# A nanobody against a BrnT family toxin, mutation by mutation

## The starting design and how it sits

The target is a BrnT family toxin from unclassified *Martelella*, and the sequence used may be one domain of it. BrnT proteins are the toxin half of a bacterial toxin–antitoxin pair. The binder is a nanobody, a single antibody domain that reaches its target mostly through three loops, CDR1, CDR2 and CDR3. Residue numbers simply count along each chain as shown.

Target sequence: MKFEWDRAKSQRNQEKHGISFEDACRIFEGPVLTKRDDRFDYGEARFTSIGSIENLLIIVVVHTDRNGRTRLISARRANRRERALFNDAIKRKT

Starting nanobody: QVQLVETGGGLVQPGGSLRLSCTASGFTISYYSMTWYRQAPGKQRELVAVISRDGDFTNYTDSVRGRFTISRDNTKNMVYLQMNSLKPEDTAVYYCNVFMDDSWGQGTQVTVSS

Folding the sequences together gives this model.
């Protein structure tokens, strides 16, 4: 999977949310659950994906997919509800 | 109109099998992770299984692991739940949904009884 993003947006995302797009794209190395966003005609499909970095930080990434590349738009930490849904779906309970 | 319709439920004896189908219309499931949930009378709806949009990741709640198999056919716009070795505890209405969505269809009733 190949990634792209606006460097200034990655810097602003790091300042606002503590997450660079360099780090955010790592969620795609493991289990990722995805929902398409159809609220607007953005000229291209927009997606929300939830995944984790190193099985520790659960984040939500907004992205588009075009021409074989995944363009990152924003990234933030998952809220309590999102973490619960992700953990329920991904983690095995003992 | 966006719609998910669950079919394949029924009455079955303990140890039996059923295959549930989920047919999507009005949108394509190829862009979505998909789930099966179930709700028994008087209980909260619970996650049963999940499958990633490409089908390369699946997971299950512990009580069904090894007995149930989620699968998808994106070309037919369908999701399936193969249920083997059914137990009375599996009796519930089963729902198919898009991951993280909070609107629900009618579901399909599965009853496991002697």
């Amino acid at each position: 999977m190949k990634f792209e993003w606006d460097r200034a947006k990655s810097q602003r995302n790091q300042e606002k949310h503590g997450i660079s797009f360099e780090d955010a794209c790592r969620i795609f190395e493991g289990p990722v659950l995805t929902k398409r966003d159809d609220r607007f005609d953005y000229g291209e499909a927009r997606f929300t994906s939830i995944g984790s970095i190193e099985n520790l930080l659960i984040i939500v990434v907004v992205h588009t997919d075009r021409n074989g590349r995944t363009r990152l738009i924003s990234a933030r930490r998952a809220n309590r509800r999102e973490r619960a849904l992700f953990n329920d779906a991904i983690k095995r309970k003992t | 109109q966006v719609q998910l319709v669950e079919t394949g439920g029924g009455l079955v004896q303990p140890g039996g099998s059923l295959r549930l189908s989920c047919t999507a219309s009005g949108f394509t499931i190829s862009y979505y992770s998909m789930t099966w949930y179930r709700q028994a009378p008087g209980k909260q709806r619970e996650l049963v299984a999940v499958i990633s949009r490409d089908g390369d990741f699946t997971n299950y709640t512990d009580s069904v692991r090894g007995r149930f198999t989620i699968s998808r056919d994106n070309t037919k716009n369908m999701v399936y739940l193969q249920m083997n070795s059914l137990k009375p505890e599996d009796t519930a209405v089963y729902y198919c949904n898009v991951f993280m969505d909070d609107s629900w269809g009618q579901g399909t009733q599965v009853t496991v009884s002697s």

Every structure and every verdict on binding here is computed; nothing was measured at the bench.

In the predicted complex, the nanobody covers a patch made of two parts. One is a greasy surface formed by the target's Leu33, Ile50, Leu85, Ala89 and Ile90, with Pro31 at its side. The other is a polar, mostly basic rim that includes Lys35, Arg36, Arg92 and Lys93, with the acidic Asp38 and Asp65 nearby.

CDR3 of the binder puts Phe99 against Leu33, Ile50 and Leu85, and Met100 against Glu82. From CDR2, Phe57 covers Pro31 and Ile90, Val50 sits on Leu33 and Ala89, the side chain of Asn59 hydrogen-bonds to the backbone of Ala89 and Ile90, and Arg53 forms a salt bridge with Asp65. In CDR1, Tyr31 lies on Arg36 and Phe47, Tyr32 contacts Lys35 and Arg36 and hydrogen-bonds to Asp38, and Ser33 hydrogen-bonds to Thr34. Framework residues add to the edge: Leu47 touches Asp88 and Ala89, and Asp62 pairs with Arg92.

## Y31E, F57R, N59D and F99A

The first variant carries four mutations, Y31E, F57R, N59D and F99A, and its predicted affinity is far lower than that of the starting design. In the starting design, Tyr31 lies on the target's Arg36 and Phe47, Phe57 and Phe99 cover greasy surface, and Asn59 holds the backbone of Ala89 and Ile90. For the variant, the model finds no placement it can trust, so there are no new contacts to compare. Losing two large aromatic side chains from a greasy patch probably hurts, but the four mutations cannot be told apart. The starting design remains the best design so far.

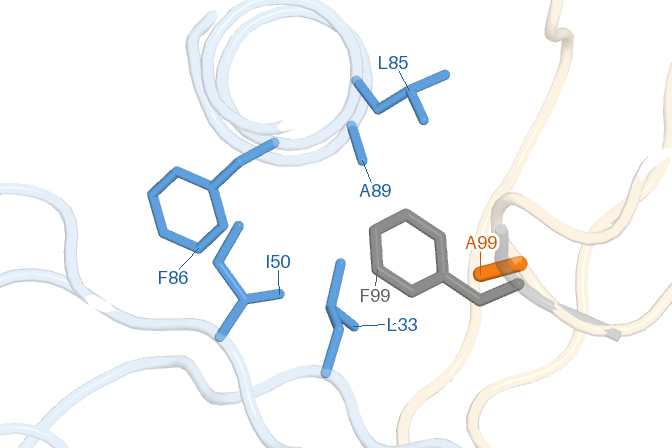
Close-up of F99A, laid onto the earlier design's pose, with the old side chain in gray, the new one in orange and target residues Leu33, Ile50, Leu85, Phe86 and Ala89 in blue. Only one of the repeated predictions is pictured each time, with dashes for its possible hydrogen bonds; a bond that most other predictions lack is treated as absent in the text.

## R53D

R53D, a single mutation in CDR2, is predicted to impair binding. Arg53 contacts the target's Thr34 and forms a salt bridge with Asp65. Asp53 makes only a glancing contact with Thr34, and the salt bridge is gone. The likely reason is charge: a positive side chain suits the acidic Asp65, and a negative one does not. The starting design still leads.

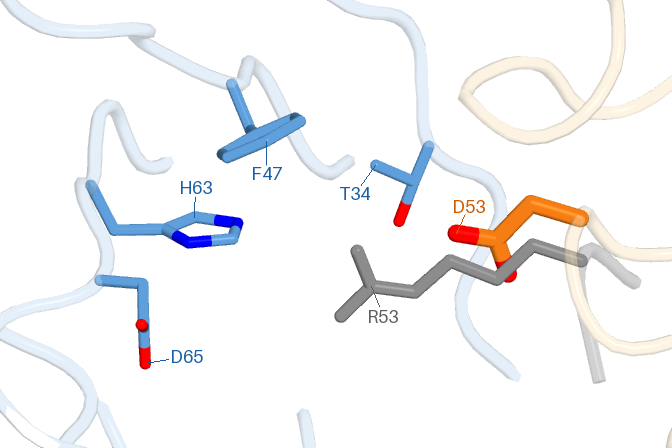
Close-up of R53D with target residues Thr34, Phe47, His63 and Asp65.

## T28D, Y31D, Y32N and R53D

This variant combines T28D, Y31D, Y32N and R53D, all in CDR1 and CDR2, and its predicted affinity rises. Asp31 keeps the contacts of Tyr31 with the target's Arg36 and Phe47 and adds a salt bridge with Arg36. Asn32 gives up the contacts of Tyr32 with Lys35 and Arg36 and its hydrogen bond to Asp38; in exchange, its side chain hydrogen-bonds to the backbone of Arg36. Val98 in CDR3 now rests on Lys35. Asp53 again does little, and residue 28 has no steady target contact before or after.

An acidic residue beside Arg36 plausibly helps, though no single mutation can take the credit. R53D lowered the prediction when made alone, so the gain must depend on its companions. All four mutations are carried forward in the new best design so far.

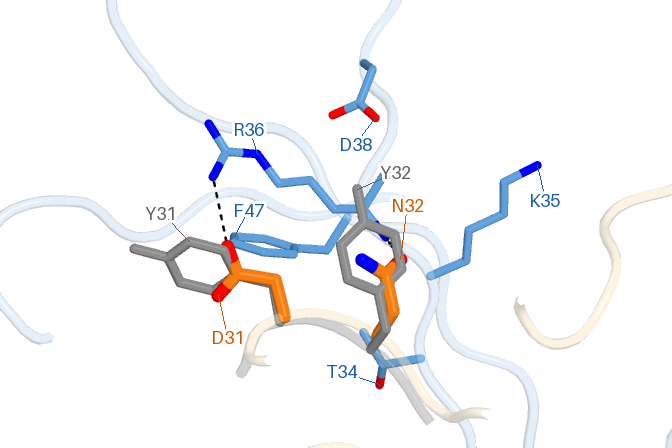
Close-up of Y31D and Y32N with target residues Thr34, Lys35, Arg36, Asp38 and Phe47.

## N32Q

With N32Q, predicted affinity falls. Gln32 keeps the side-chain hydrogen bond to the backbone of the target's Arg36 and even gains contact with that residue, while neighboring Asp31 loses its packing there. Gln has the same amide group as Asn on a longer side chain, so the extra length is probably what fits less well. Asn32 stays.

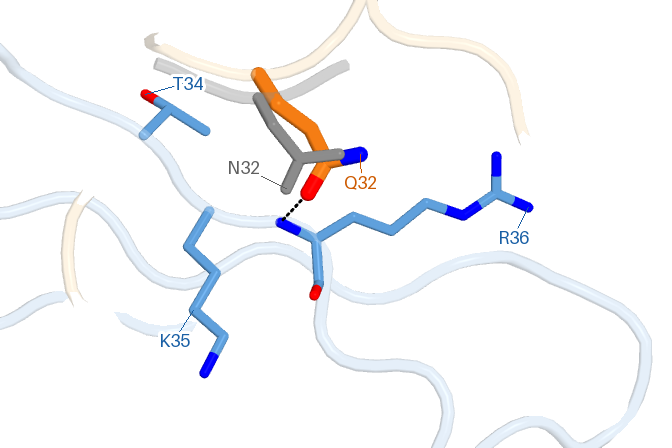
Close-up of N32Q with target residues Thr34, Lys35 and Arg36.

## F99H

F99H, in CDR3, gives a variant whose predicted affinity is lower. Phe99 touches the target's Leu33, Ile50 and Leu85, whereas His99 keeps only Leu33. Met100 picks up Leu85, which does not make up the difference in the prediction. His is smaller and more polar than Phe, which likely suits this greasy surface less well. The best design so far is unchanged.

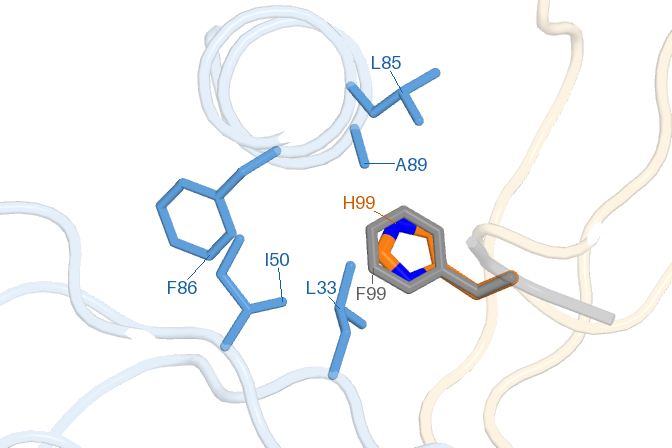
Close-up of F99H with target residues Leu33, Ile50, Leu85, Phe86 and Ala89.

## S33Q

S33Q is predicted to impair binding severely. Ser33 is a small CDR1 residue that lies against the target's Leu33 and bonds to the backbone of Thr34 twice over, through its own backbone and through its side chain. Once Gln takes its place, the model no longer settles on a trustworthy complex, so the new contacts are unknown. The much larger side chain probably has no room at such a close approach. Ser33 is kept.

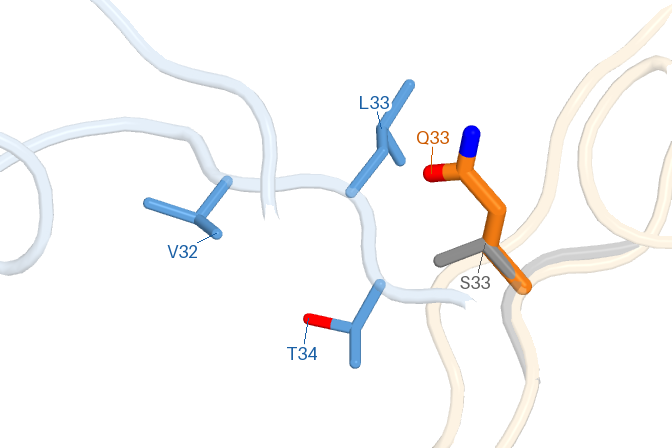
Close-up of S33Q, laid onto the earlier design's pose, with target residues Val32, Leu33 and Thr34.

## S30R, D31Y, N32Y and D53R

The variant with S30R, D31Y, N32Y and D53R comes out level with the best design so far in predicted affinity. Three of the mutations restore residues of the starting design, so this variant differs from that design only by Asp28 and Arg30.

Tyr31 loses the salt bridge with the target's Arg36 but keeps its packing and gains a backbone hydrogen bond there. Tyr32 recovers Lys35, Arg36 and Asp38, and Arg53 recovers its salt bridge with Asp65. Met100 also reaches Leu85. Against that, Val98 loses its contact with Lys35, and Asp101 loses a salt bridge with the same residue. The two sets of contacts seem to offset each other. Arg30 makes no steady contact, so any part it or Asp28 plays remains unexplained. Without a clear gain, none of these mutations is carried forward.

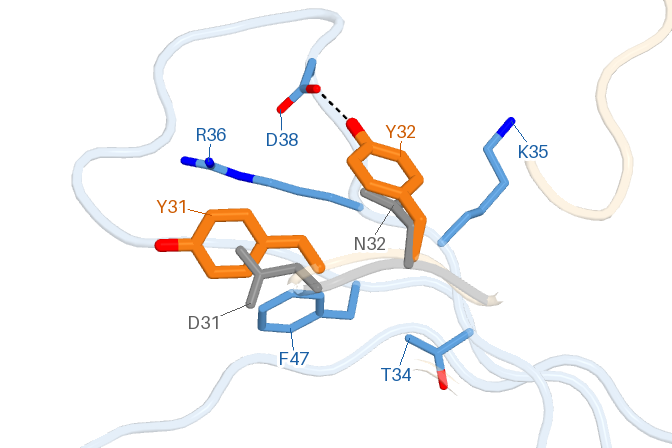
Close-up of D31Y and N32Y with target residues Thr34, Lys35, Arg36, Asp38 and Phe47.

## N32Y

Made alone, N32Y lowers predicted affinity. Tyr32 regains its contacts with the target's Lys35 and Arg36 and its hydrogen bond to Asp38. The backbones of Asp31 and Met100 gain hydrogen bonds, to Arg36 and Arg81, and Met100 also touches Leu85. What disappears is the hydrogen bond from Asn32 to the backbone of Arg36, along with the contacts of Val98 and Asp101 with Lys35. The longer list of contacts does not bring a better prediction, perhaps because the bulky ring disturbs the charge pairing at Lys35. Asn32 stays in the best design so far.

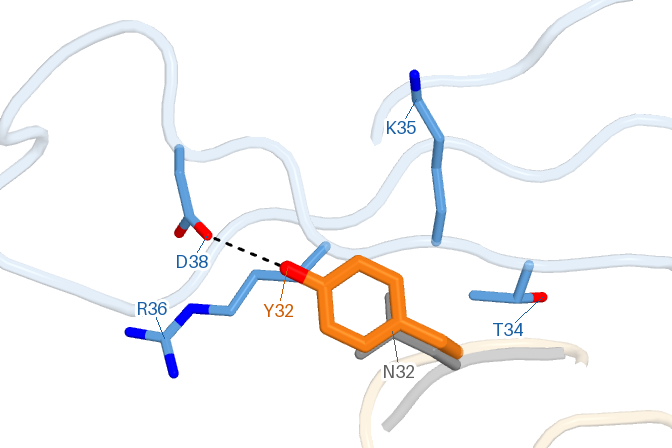
Close-up of N32Y with target residues Thr34, Lys35, Arg36 and Asp38.

## D31T

D31T leaves predicted affinity essentially where it was. Asp31 contacts the target's Arg36 and Phe47 and forms a salt bridge with Arg36; Thr31 keeps only Phe47. The salt bridge therefore appears to add little overall, at least in this setting. With nothing gained, Asp31 is retained.

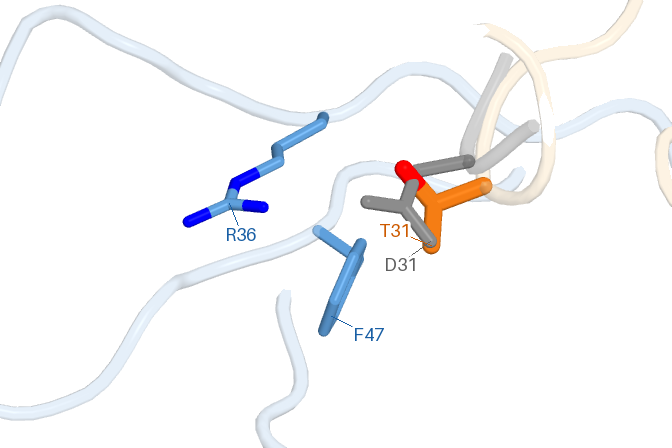
Close-up of D31T with target residues Arg36 and Phe47.

## T58I

T58I, near the end of CDR2, is predicted to improve binding. Neither Thr58 nor Ile58 has a steady contact with the target. The one recorded gain is nearby, where the binder's Asp62 now lies against the target's Lys93. That is a thin explanation, and the contacts do not really account for the result. Ile58 joins the four earlier mutations in the new best design so far.

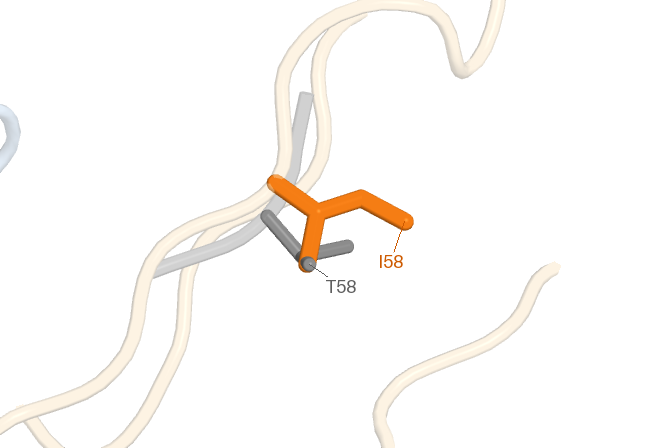
Close-up of T58I, where no target residue is close enough to be drawn.

## N32Y, a second time

N32Y is now made beside Ile58, and predicted affinity drops steeply. The exchange resembles the earlier one: Tyr32 gains the target's Lys35, Arg36 and Asp38, while the hydrogen bond from Asn32 to the backbone of Arg36 is lost, as are the contacts of Val98 and Asp101 with Lys35. The direction agrees with the first attempt, and the bulk of Tyr may again be the problem. The contacts do not show why the fall is larger here. Asn32 remains.

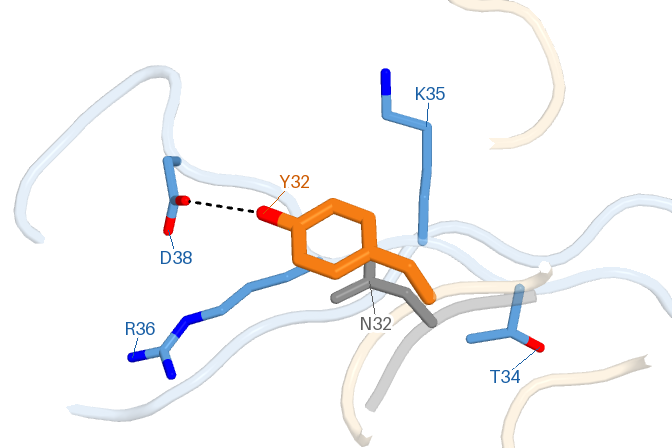
Close-up of N32Y with target residues Thr34, Lys35, Arg36 and Asp38.

## F57K

For F57K, predicted affinity is much lower. In the best design so far, Phe57 covers the target's Pro31, Leu33 and Ile90. With Lys57, the model offers no dependable placement, so nothing can be said about where the new side chain goes. A charged side chain is a poor match for that greasy surface, which is the probable cause. Phe57 is kept.

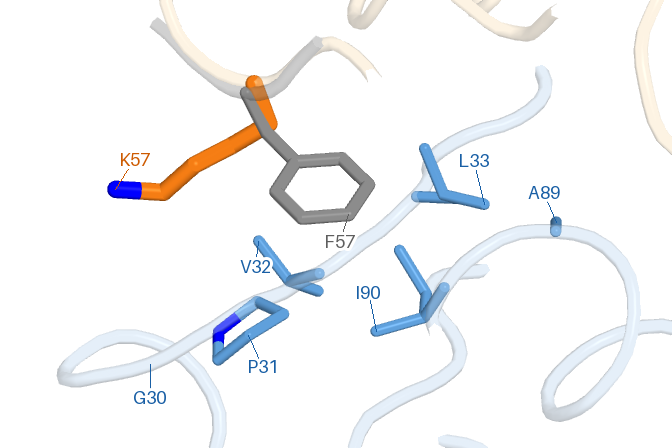
Close-up of F57K with target residues Gly30, Pro31, Val32, Leu33, Ala89 and Ile90.

## D31F, N32K, F57M and F99L

The variant joining D31F, N32K, F57M and F99L is predicted to bind far more weakly. It changes four contact residues at once: Asp31 and Asn32 at the target's Arg36, Phe57 over Pro31, Leu33 and Ile90, and Phe99 over Leu33, Ile50, Leu85 and Ala89. The predicted complex is again too uncertain to read. Placing a positive Lys32 near the basic Lys35 and Arg36 may contribute, but the mutations are not separated, so F57M and F99L cannot be judged individually. The best design so far stands.

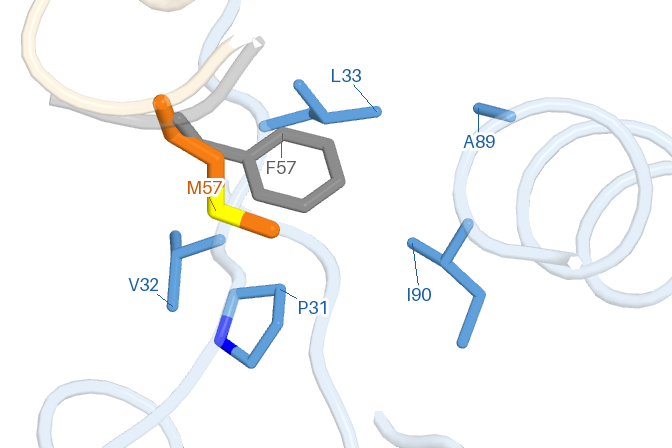
Close-up of F57M, laid onto the earlier design's pose, with target residues Pro31, Val32, Leu33, Ala89 and Ile90.

## N32T

N32T brings a large fall in predicted affinity. The hydrogen bond from Asn32 to the backbone of the target's Arg36 is lost, and Thr32 only grazes Thr34, Lys35 and Arg36. Asp31 also loses its packing on Arg36. Thr is smaller than Asn and has no amide, so it probably cannot replace that hydrogen bond. Asn32 is retained.

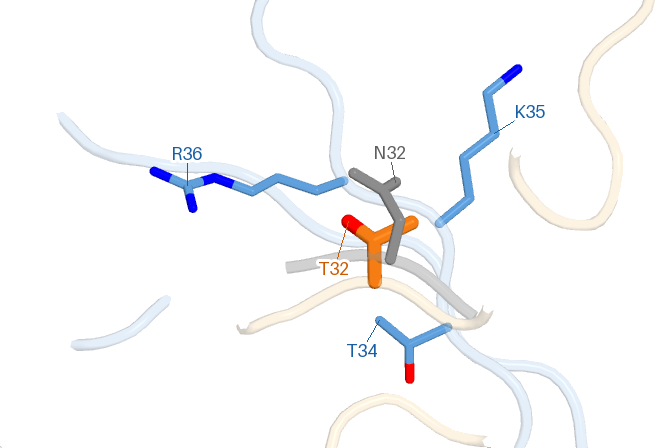
Close-up of N32T with target residues Thr34, Lys35 and Arg36.

## N59G

N59G, in CDR2, is predicted to impair binding. The side chain of Asn59 hydrogen-bonds to the backbone of the target's Ala89 and Lys91; Gly59 merely brushes Ala89 and Arg92. Arg65 gains contact with Arg92, and Asp62 loses Lys93. Gly has no side chain with which to make those hydrogen bonds, which likely explains the fall. Asn59 stays.

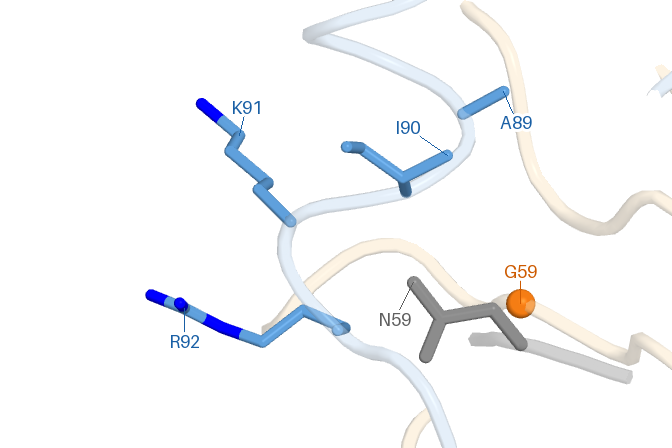
Close-up of N59G with target residues Ala89, Ile90, Lys91 and Arg92.

## F99V

F99V produces no clear change in predicted affinity. Val99 keeps the target's Leu33 and Leu85 but gives up Ile50 and Ala89. Met100 gains Thr48, while Asn59 loses its hydrogen bond to the backbone of Lys91. Val is smaller than Phe but still greasy, which may be why it is tolerated where the more polar His was not. Phe99 is kept.

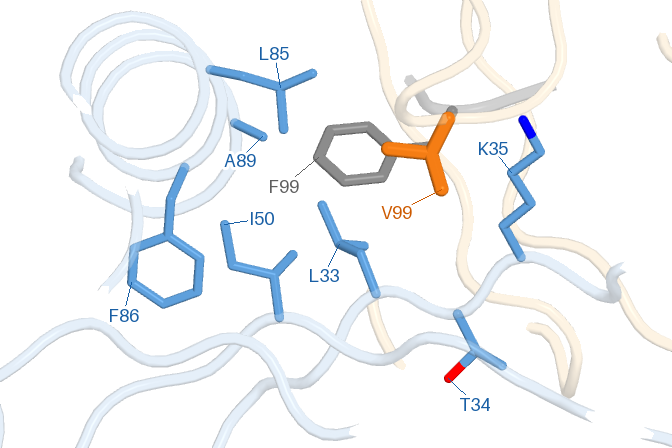
Close-up of F99V with target residues Leu33, Thr34, Lys35, Ile50, Leu85, Phe86 and Ala89.

## D54K

With D54K, in CDR2, predicted affinity is higher. Asp54 has no steady contact with the target, and Lys54 only skims Met1. So slight a contact does not explain the gain, and the cause is left open. Lys54 is carried forward with Asp28, Asp31, Asn32, Asp53 and Ile58 in the new best design so far.

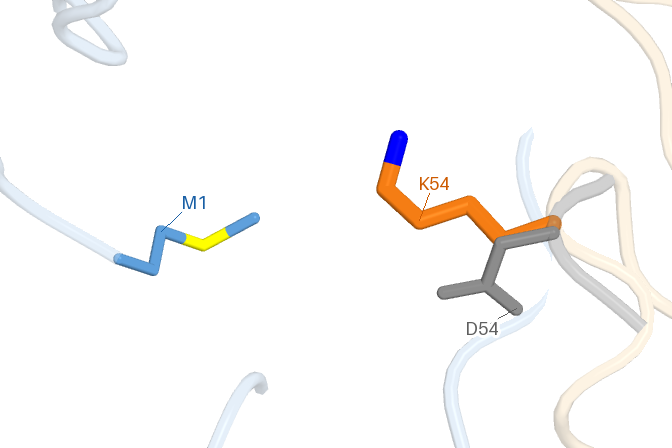
Close-up of D54K with target residue Met1.

## N32D

N32D lowers predicted affinity. Asp32 is close to Asn in size and keeps the side-chain hydrogen bond to the backbone of the target's Arg36, yet the salt bridge between the binder's Asp101 and the target's Lys35 is lost. The added negative charge probably upsets the pairing at this basic edge. Asn32 stays in place.

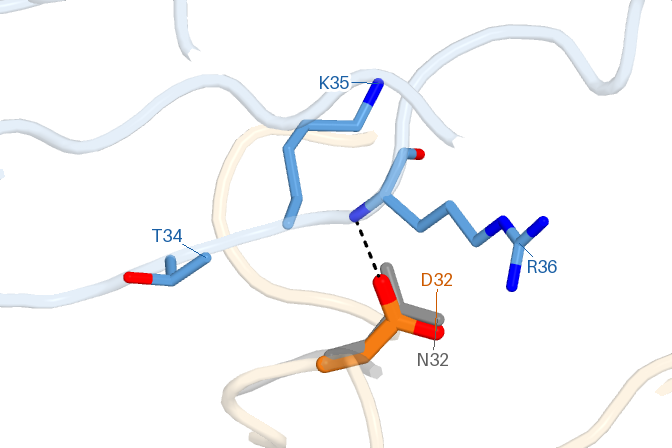
Close-up of N32D with target residues Thr34, Lys35 and Arg36.

## The final design

The overall best is the D54K variant, which differs from the starting design by T28D, Y31D, Y32N, R53D, D54K and T58I. Its predicted affinity is far higher than that of the starting design, and its interface is modeled with confidence.

Final nanobody: QVQLVETGGGLVQPGGSLRLSCTASGFDISDNSMTWYRQAPGKQRELVAVISDKGDFINYTDSVRGRFTISRDNTKNMVYLQMNSLKPEDTAVYYCNVFMDDSWGQGTQVTVSS

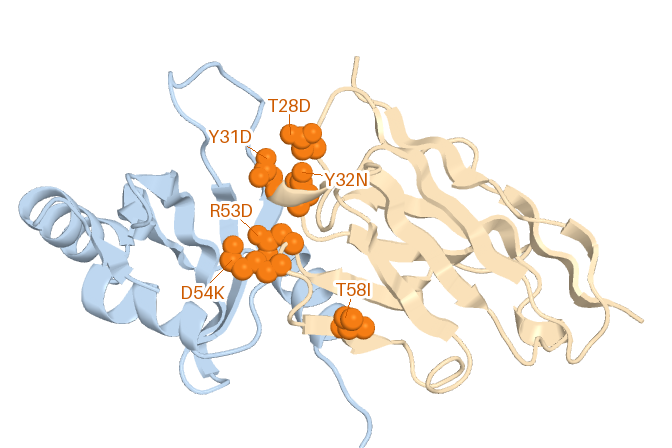
The whole final complex, with the target in pale blue, the binder in pale orange and the side chains that differ from the start as orange spheres.

## What this target wants from a binder

The predictions favor a greasy center framed by precise polar contacts. At the center, position 57 favors Phe over the target's Pro31, Leu33 and Ile90. Lys there is strongly disfavored, while Arg and Met failed only in company with other mutations. Position 99 wants a greasy side chain against Leu33 and Leu85: Phe and Val are predicted to be about equal, and His is worse. Ala and Leu at 99 were never tested alone.

Around that center, small polar residues do exact work. Ser33 sits tightly against Leu33 and Thr34, and the larger Gln is predicted to be very costly. Asn59 holds the target's backbone near Ala89 with its side chain, and Gly gives that up. Asn32 does the same at Arg36. Gln, Thr, Asp and Tyr each lower the prediction when they replace it singly, even though Gln and Asp keep the hydrogen bond. Tyr32 holds its own only alongside other changes, so position 32 is best read together with its neighbors.

Charge matters at the rim, but not as a simple rule. Asp31 pairs with Arg36, yet Thr31 does as well in the prediction. Asp101 pairs with Lys35, and that contact disappears in several of the weaker variants, though also in one that holds level. Arg53 pairs with Asp65 and beats Asp53 in the starting design; Asp53 was carried forward only as part of a group, and its reversal was never tested alone.

Finally, T58I and D54K each raise the prediction with little or no direct contact. Positions at the edge are therefore worth exploring, even where the contacts give no reason in advance. What the predictions advise against is charge or added polarity on the greasy center, and extra bulk where Ser33 and Asn32 meet the target's backbone.